# Design review: a nanobody against a ribbon-helix-helix protein

The target was a ribbon-helix-helix domain-containing protein from Pseudomonadota.

Target sequence: MNSKKTTGDLNQINNRKRSVVISGHRTSVSLEQVFWDQLIVLAKEKDLSINQLITKIDKNRVGGLSSAIRVFIVLELLKEK

Starting nanobody, numbered sequentially along the chain: EVQLVESGGGLVQPGGSLRLSCAASGFTGDPYHSSWVRQAPGKGLEWVATILSKSGYIDYVDSVKGRFTISRDNAKKSLYLQMNSLRAEDTAVYYCAKLSESKGGVPRFYRGQGTLVTVSS

This is the structural model for those sequences.
């Protein structure tokens, strides 16, 4: 029995660093779990790996990679009907 | 029921200023992420500015840096965009958007209906 919210709820708002591979280079991405979960869903919908999707986002980014990923997610979700 | 209502748009001359507001209601907590996005006539959506709730991190698209300021008032559940030195290219419908967790841990994304900003001589 869990008298607290699951770790997943607290994790949704915490910013976490993750290592990803972008065009053959390892780099670090700091994202809240809620954004990471949405990135996974969008990658699956586009039939891409996480690294492939982040690579596409990185090619057109201006600014930091984490920020560019958050912007991408916002714009993709706003396109939905 | 969650609602976002934008206001403060209007017609303004180049070099002028406007302050946009976004009143949020129906949320049970702070959104993870609040943003302004805009859509110019005949164009796609463009992200303008972001504020993250926990860290307070703020970022802007390069074309508005130094001219626009995003802010929030958590007690009033309001998001603001102060727009100075407006240009014709800033003409767009401006939307506020918030990413928030609903009960049960599923992220929900919310957008208002928009407020029109027209910058014209």
């Amino acid at each position: 029995m869990n008298s607290k919210k699951t770790t997943g709820d607290l994790n949704q708002i915490n910013n976490r660093k993750r290592s990803v591979v972008i065009s053959g280079h390892r780099t670090s991405v700091s994202l809240e779990q809620v954004f990471w979960d949405q990135l996974i869903v969008l990658a699956k919908e586009k039939d891409l790996s996480i690294n492939q999707l982040i690579t596409k986002i990185d090619k057109n980014r201006v600014g930091g990679l984490s920020s560019a990923i958050r912007v991408f997610i916002v714009l993709e979700l706003l396109k939905e009907k | 029921e969650v609602q976002l209502v934008e206001s403060g748009g209007g017609l303004v001359q180049p070099g002028g200023s406007l302050r946009l507001s976004c009143a949020a209601s129906g949320f049970t907590g702070d959104p993870y992420h609040s943003s302004w996005v805009r859509q110019a006539p005949g164009k796609g959506l463009e992200w303008v500015a972001t504020i993250l709730s926990k860290s307070g991190y703020i970022d802007y698209v390069d074309s508005v840096k130094g001219r626009f300021t995003i802010s929030r008032d958590n007690a009033k559940k309001s998001l603001y965009l102060q727009m100075n030195s407006l240009r014709a290219e800033d003409t767009a419908v401006y939307y506020c958007a918030k990413l928030s967790e609903s009960k049960g841990g599923v992220p929900r994304f919310y957008r208002g209906q928009g407020t029109l900003v027209t910058v014209s001589s």

All structures and changes in binding described here were predicted by computation, and none was measured.

## Round 1: H33Y/L52S/K54D

The H33Y/L52S/K54D variant underperformed the starting nanobody in silico. Originally, H33 in CDR1 lay against target F35 and V74, while in CDR2, L52 leaned on target R70 and K54 grazed target I13. The variant could not be placed reliably on the target. Exchanging leucine for a small polar serine may have removed useful packing, but the three effects could not be separated.

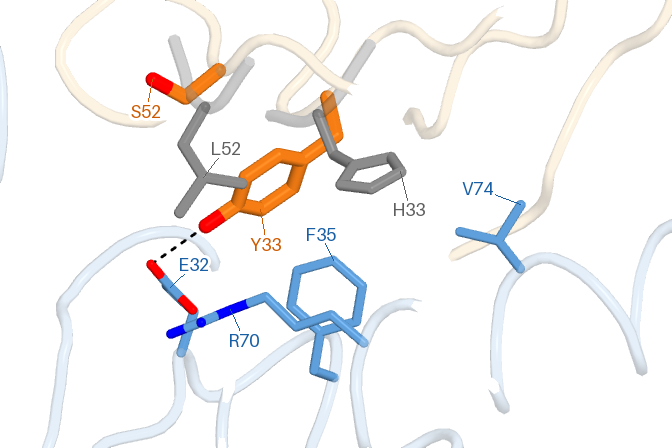
Binder H33Y and L52S near target E32, F35, R70 and V74, with old side chains gray, new ones orange and target residues blue. Here and below, any dashes link polar atoms that lie close in one sampled model; the text counts only contacts that most of the models share.

## Round 2: E101H/G105S

With E101H/G105S in CDR3, predicted binding was essentially unchanged, and the starting design stayed the running best. Binder E101 had sat near the similarly negative target D9, and G105 had no consistent partner. Histidine should have eased that repulsion, but no benefit appeared, and the modelled complex was too uncertain to show why.

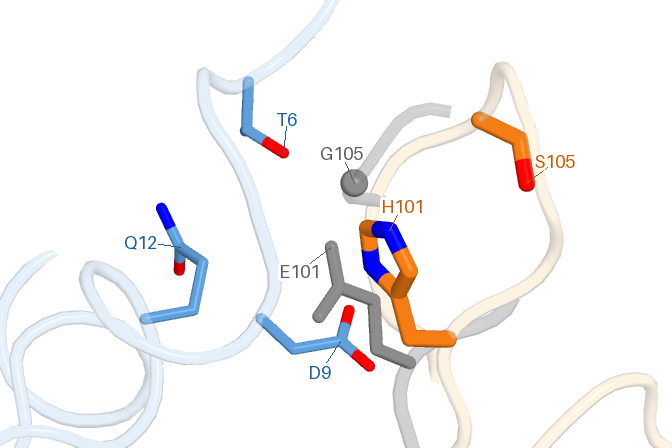
Binder E101H and G105S with target T6, D9 and Q12.

## Round 3: Y32V

Y32V in CDR1 was predicted to bind far better and became the running best. The tyrosine had rested against target I13 and V34, whereas valine met target E32 and V34. The nanobody shifted, bringing its framework residue V37 against target L75. A compact, branched side chain may have let the whole binding face settle more favorably than the bulky ring had allowed.

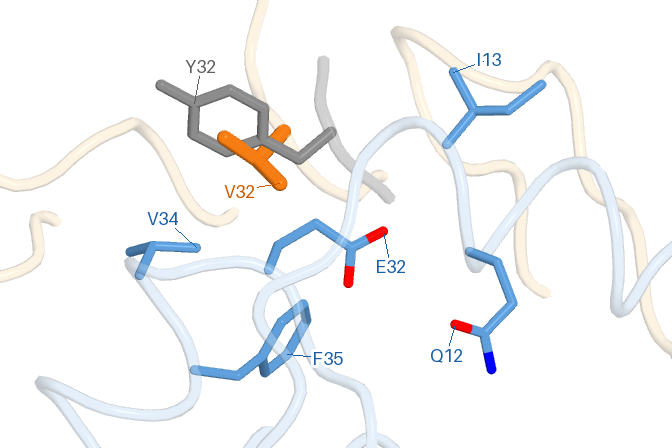
Binder Y32V among target Q12, I13, E32, V34 and F35.

## Round 4: P107L

P107L gave a poorer predicted binder than the running best and was dropped. The CDR3 proline had touched target V34, D37 and Q38. Leucine retained V34 and Q38 but not D37, while binder V32 lost target E32 and binder L99 lost target V34. In this background, replacing the rigid proline may have disturbed neighboring packing.

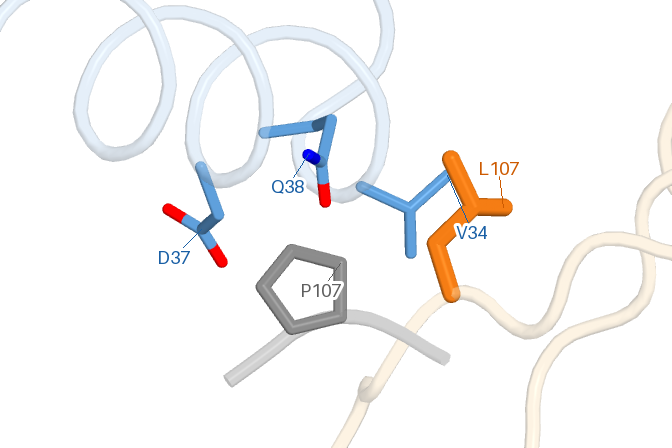
Binder P107L beside target V34, D37 and Q38.

## Round 5: V106R

V106R in CDR3 was disfavored by the calculation. Valine had made no lasting contact, and arginine formed a salt bridge with target E45. However, binder V37 left target L75, and binder R111 lost its hydrogen bond to the backbone of target L78. The new charge pair apparently did not repay those framework losses.

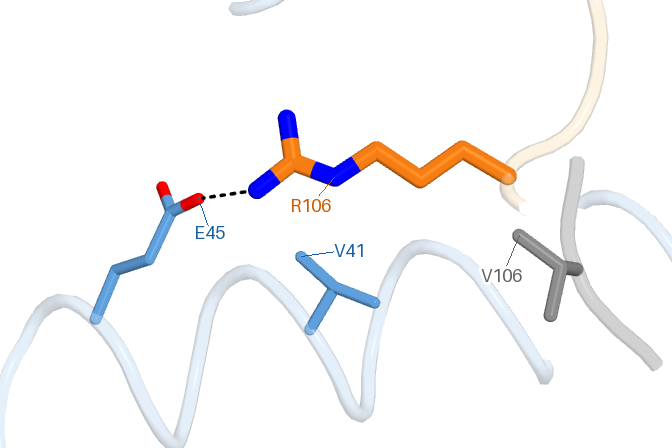
Binder V106R with target V41 and E45.

## Round 6: L99F/E101V/F109Y

For L99F/E101V/F109Y, predicted binding was far weaker. In the running best's CDR3, L99 sat against target V34 and F35, E101 brushed target V34, and F109 covered target L77 and L78. No dependable arrangement emerged for the variant. Extra bulk at 99 or a hydroxyl near the target leucines could have disrupted this nonpolar surface, though neither was tested alone.

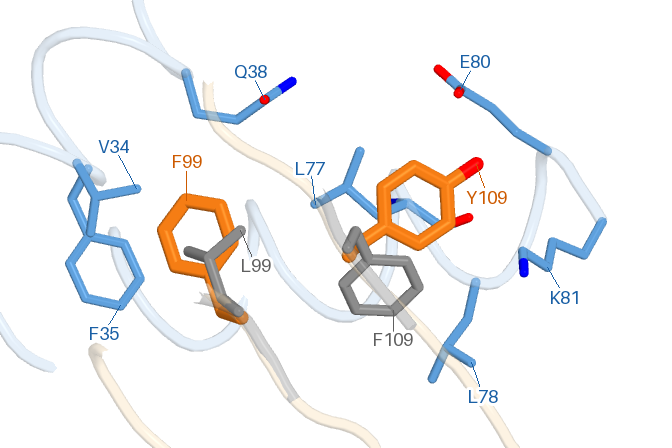
Binder F109Y and L99F laid onto the earlier design's pose, near target V34, F35, L77 and L78.

## Round 7: H33Y/K54D

The pair H33Y/K54D underperformed in silico by a wide margin. Binder H33 had contacted target F35, and binder K54 had lain along target N14; the variant's contacts could not be established. Both mutations had also been present in round 1, so L52S was not needed for a loss. Which of the pair was responsible remained open.

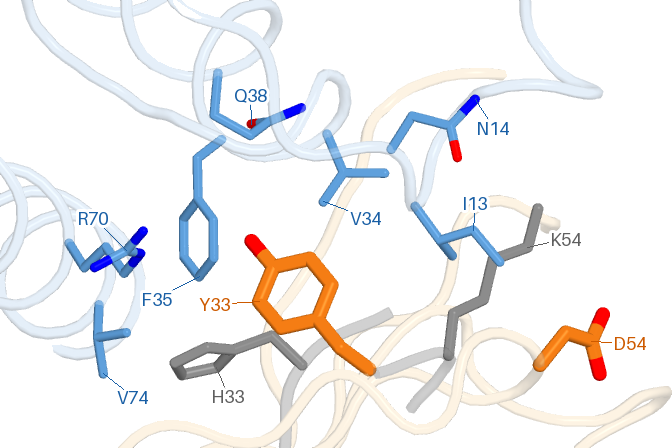
Binder H33Y and K54D with target N14, F35, R70 and V74.

## Round 8: D30I/F109V

D30I/F109V performed about as well as the running best in silico and was not kept. Binder position 30 in CDR1 had no stable contact either way, and V109 reached target L77 and L78 as phenylalanine had, suggesting that the ring was dispensable. The hydrogen bond to target S67 passed from binder Y57 to D59. Binder V37 lost target L75, and binder R111 lost its bond to the target L78 backbone. Because those same losses occurred in round 5, they were probably not the full explanation there.

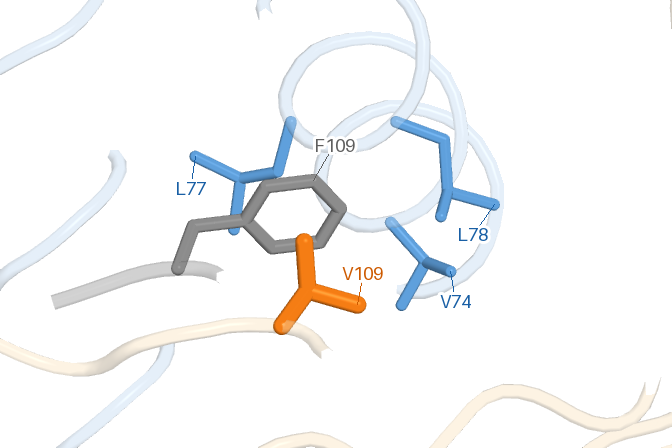
Binder F109V beside target V74, L77 and L78.

## Round 9: S55Y

S55Y in CDR2 was predicted to bind far worse. Serine had formed a hydrogen bond with target N11, and with tyrosine the nanobody had no well-defined placement. The much larger side chain may not have fitted there, and it could hardly have held its hydroxyl in the same spot.

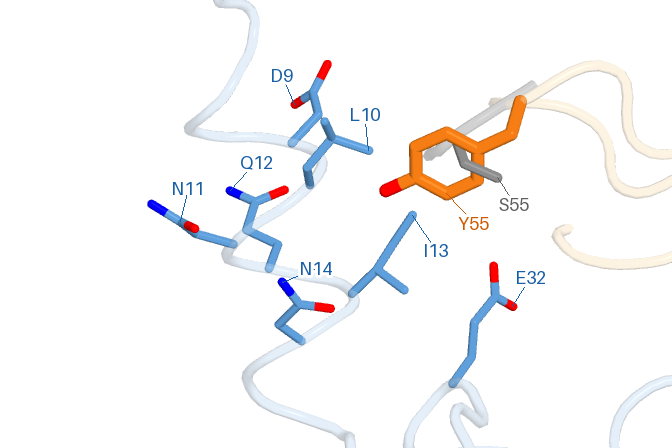
Binder S55Y near target D9 through N14 and E32.

## Round 10: D30I/V32L

The D30I/V32L combination was strongly disfavored by the calculation. Binder D30 had no regular partner, whereas V32 had nestled against target E32 and V34. The variant's geometry was unreliable. Since D30I had been tolerated alongside F109V, suspicion fell on the longer leucine, consistent with limited room at 32, although D30I could have contributed.

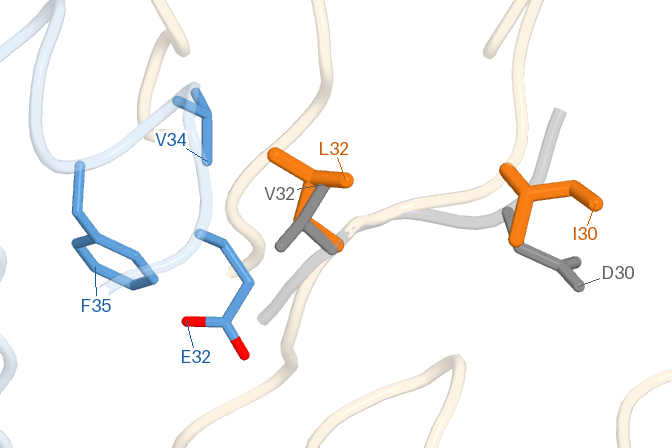
Binder V32L and D30I laid onto the earlier design's pose, with target E32, V34 and F35.

## Round 11: P107R

P107R made the nanobody a far poorer predicted binder. Proline had fitted against target V34, D37 and Q38, and no trustworthy complex was obtained with arginine. Despite the chance of pairing with target D37, a long, charged side chain seemed ill suited to this site.

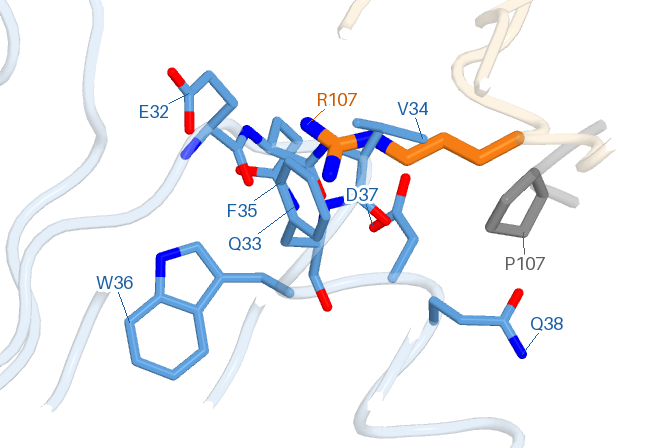
Binder P107R laid onto the earlier design's pose, alongside target E32 through Q38.

## Round 12: E101V/P107L

With E101V/P107L, predicted binding was much weaker. Binder V101 engaged target Q12 and V34, where glutamate had only skimmed V34, but L107 gave up target D37. As in round 4, binder V32 lost target E32 and binder L99 lost target V34. Binder K54 gained a hydrogen bond to target N14, and D59 replaced Y57 as the binder's partner for target S67. The recurring losses suggested a cost from P107L but did not explain the larger drop.

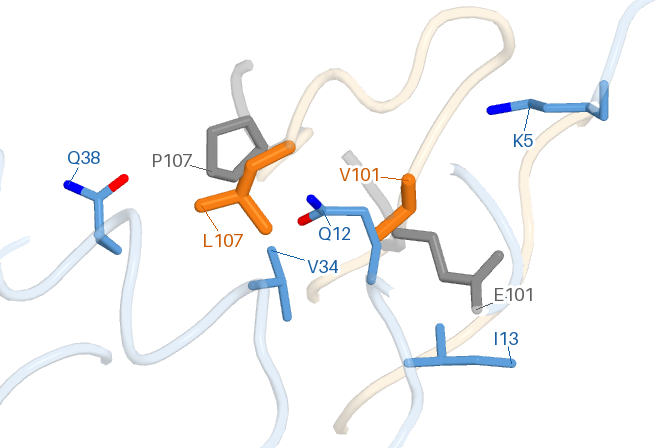
Binder P107L and E101V near target Q12, V34 and Q38, with the old binder laid onto the new pose.

## Round 13: V32I/H33W/S55T

V32I/H33W/S55T fell far short of the running best in silico. Each mutation enlarged a binder residue already in contact: V32 with target E32 and V34, H33 with target F35, and S55 with target N11. Crowding was a plausible cause, but the variant's placement was too uncertain to locate it.

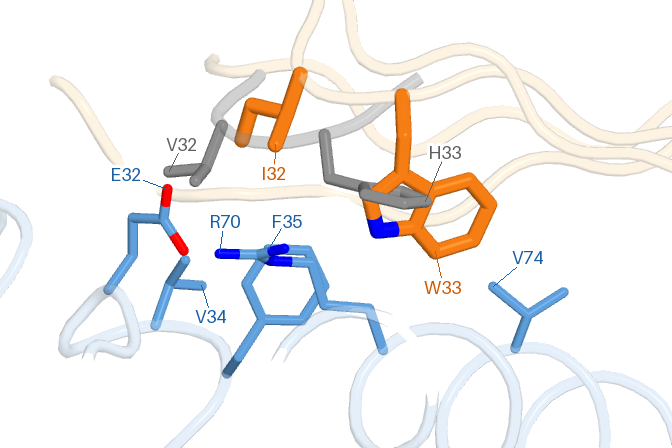
Binder H33W and V32I among target E32, V34, F35, R70 and V74.

## Round 14: H33Y/L99I

H33Y/L99I outperformed the running best in silico, and both mutations were carried forward with Y32V. Binder Y33 kept target F35 and extended to R70 and V74. Binder I99 kept target V34 and F35 and added L77. Both appeared to bridge the target's helical segments more fully, so neither could take sole credit. Tyrosine was evidently acceptable at 33, implying that K54D had been the problem in rounds 1 and 7, or that Y33 needed I99 beside it.

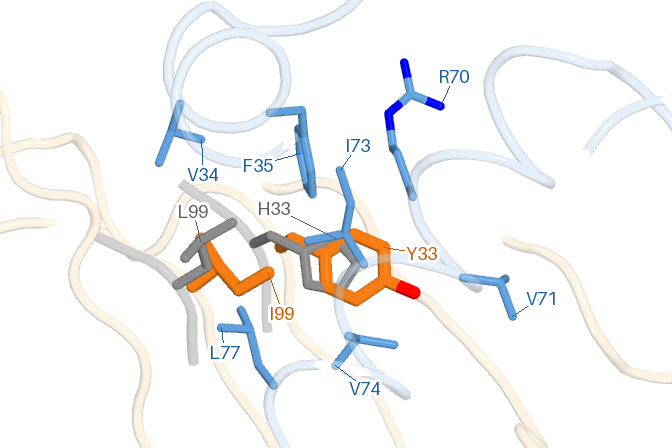
Binder L99I and H33Y with target V34, F35, R70, V74 and L77.

## Round 15: S55G/S102D/P107L

The triple mutant S55G/S102D/P107L was predicted to bind far worse than the new running best. Binder S55 no longer had a persistent contact, but S102 in CDR3 hydrogen-bonded to target D37, and P107 met target V34, D37 and Q38. Aspartate at 102 may have repelled target D37, although there was no credible model of the variant complex to confirm it.

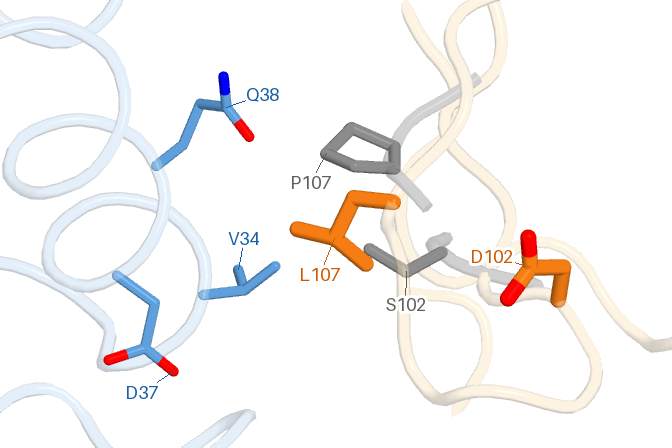
Binder P107L and S102D beside target V34, D37 and Q38.

## Round 16: D30I

On its own, D30I weakened predicted binding. Isoleucine found target I13 where aspartate had lacked a partner, and binder E101 gained target Q12. Meanwhile, target D37 lost both its hydrogen bond with binder S102 and its contact with binder P107. The gain in CDR1 may have come at the expense of CDR3.

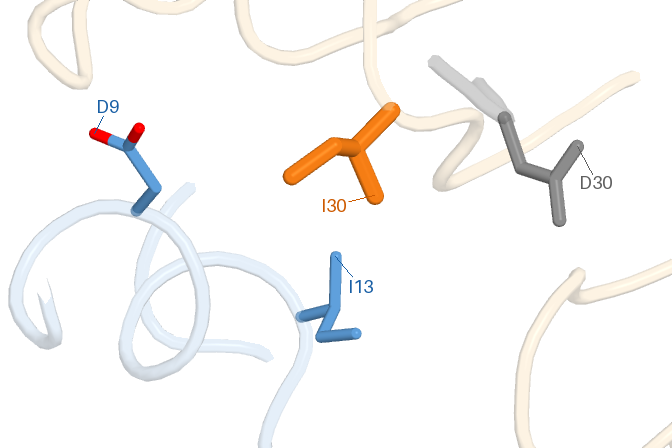
Binder D30I near target D9 and I13, with the old binder laid onto the new pose.

## Round 17: P107L

Retried in the Y33/I99 background, P107L left predicted binding about the same and was not adopted. Leucine again held target V34 and Q38 without D37. Binder S102 lost its bond to target D37, and target V34 exchanged binder I99 for E101. The contacts did not clearly explain why this cost less than in round 4.

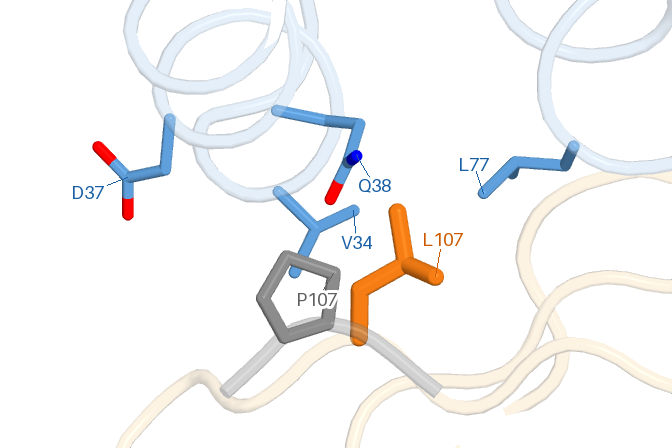
Binder P107L with target V34, D37, Q38 and L77.

## Round 18: E101V/K103S/F109V

E101V/K103S/F109V was favored by the calculation and became the running best. Binder E101 had only glanced off target N14, whereas V101 lay against target Q12 and V34. Binder V109 kept target L77 and L78 and added K81, while position 103 stayed unengaged.

The nanobody shifted: its D59 hydrogen-bonded to target S67 and its I99 reached target V74, while its V32, V37 and K54 lost packing with target E32, L75 and N14, respectively. Compact nonpolar residues may have seated CDR3 better. None of these mutations was isolated, however, and both valines had appeared in earlier combinations that brought no gain.

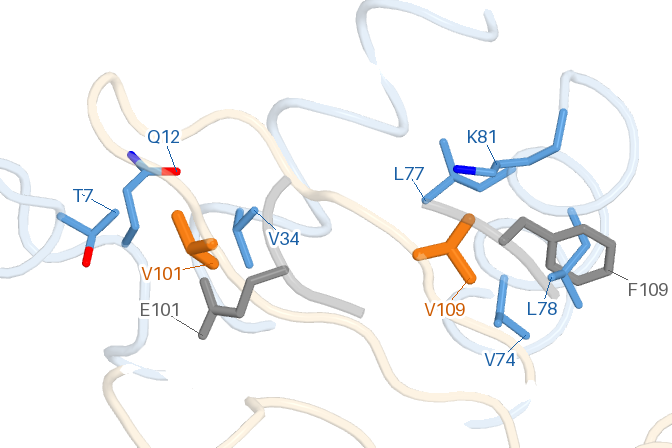
Binder F109V and E101V among target Q12, V34, L77, L78 and K81.

## Round 19: D30I/P107L

D30I/P107L was neither favored nor disfavored by the calculation, so the running best stood. Binder I30 acquired contacts with target K5, D9 and I13, and L107 touched target V34 and Q38 just as proline had. The added CDR1 contacts brought no evident net benefit.

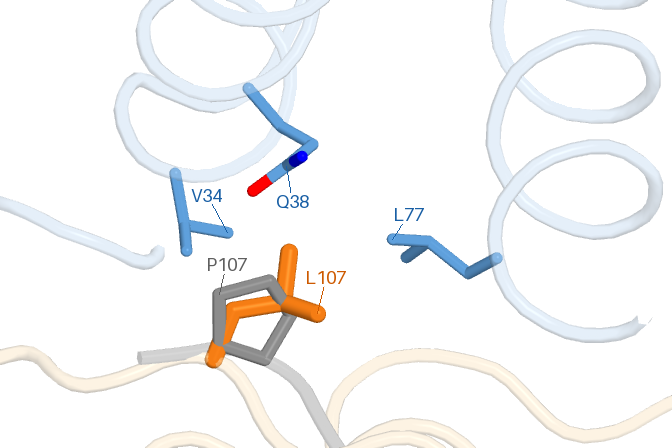
Binder P107L near target V34, Q38 and L77.

## The final design and what the predictions favor

The best design overall came from round 18 and carried Y32V/H33Y/L99I/E101V/K103S/F109V. It was predicted to bind far better than the starting nanobody, with moderate confidence in the modelled interface.

Final sequence: EVQLVESGGGLVQPGGSLRLSCAASGFTGDPVYSSWVRQAPGKGLEWVATILSKSGYIDYVDSVKGRFTISRDNAKKSLYLQMNSLRAEDTAVYYCAKISVSSGGVPRVYRGQGTLVTVSS

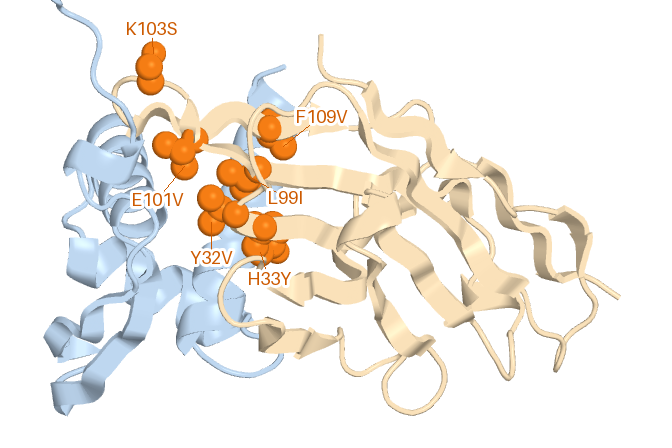
The final complex, with the target pale blue, the binder pale orange and side chains that differ from the start as orange spheres.

The predictions favored nonpolar coverage of the target's helical surface around V34, F35, V71, V74, L77 and L78. The clearest preference was a compact valine at binder position 32, which finished against target I13 and F35. Tyrosine at 33 and isoleucine at 99 were favored together, both spanning target F35 and V74. Valines at 101 and 109, introduced with K103S, covered target Q12 and V34 on one side and L77, L78 and K81 on the other.

Unchanged binder residues completed the interface. In the framework, L45 and R111 met target L78, and W47 met target V71. In CDR2, L52 lay against target R70, while K54 and D59 hydrogen-bonded to target N14 and S67, respectively. Proline remained the preferred residue at binder position 107, where leucine was at best neutral. Binder R108 ended near target K81, a possible repulsion that went untested.

The calculation disfavored tyrosine at binder position 55 and arginine at 106 or 107. Combined mutations also cautioned, less directly, against aspartate at 54 or 102, leucine or isoleucine at 32, and phenylalanine at 99. New peripheral contacts from positions 30 and 106 did not improve predicted binding, and the predictions instead favored closely fitting side chains over the target's hydrophobic patch.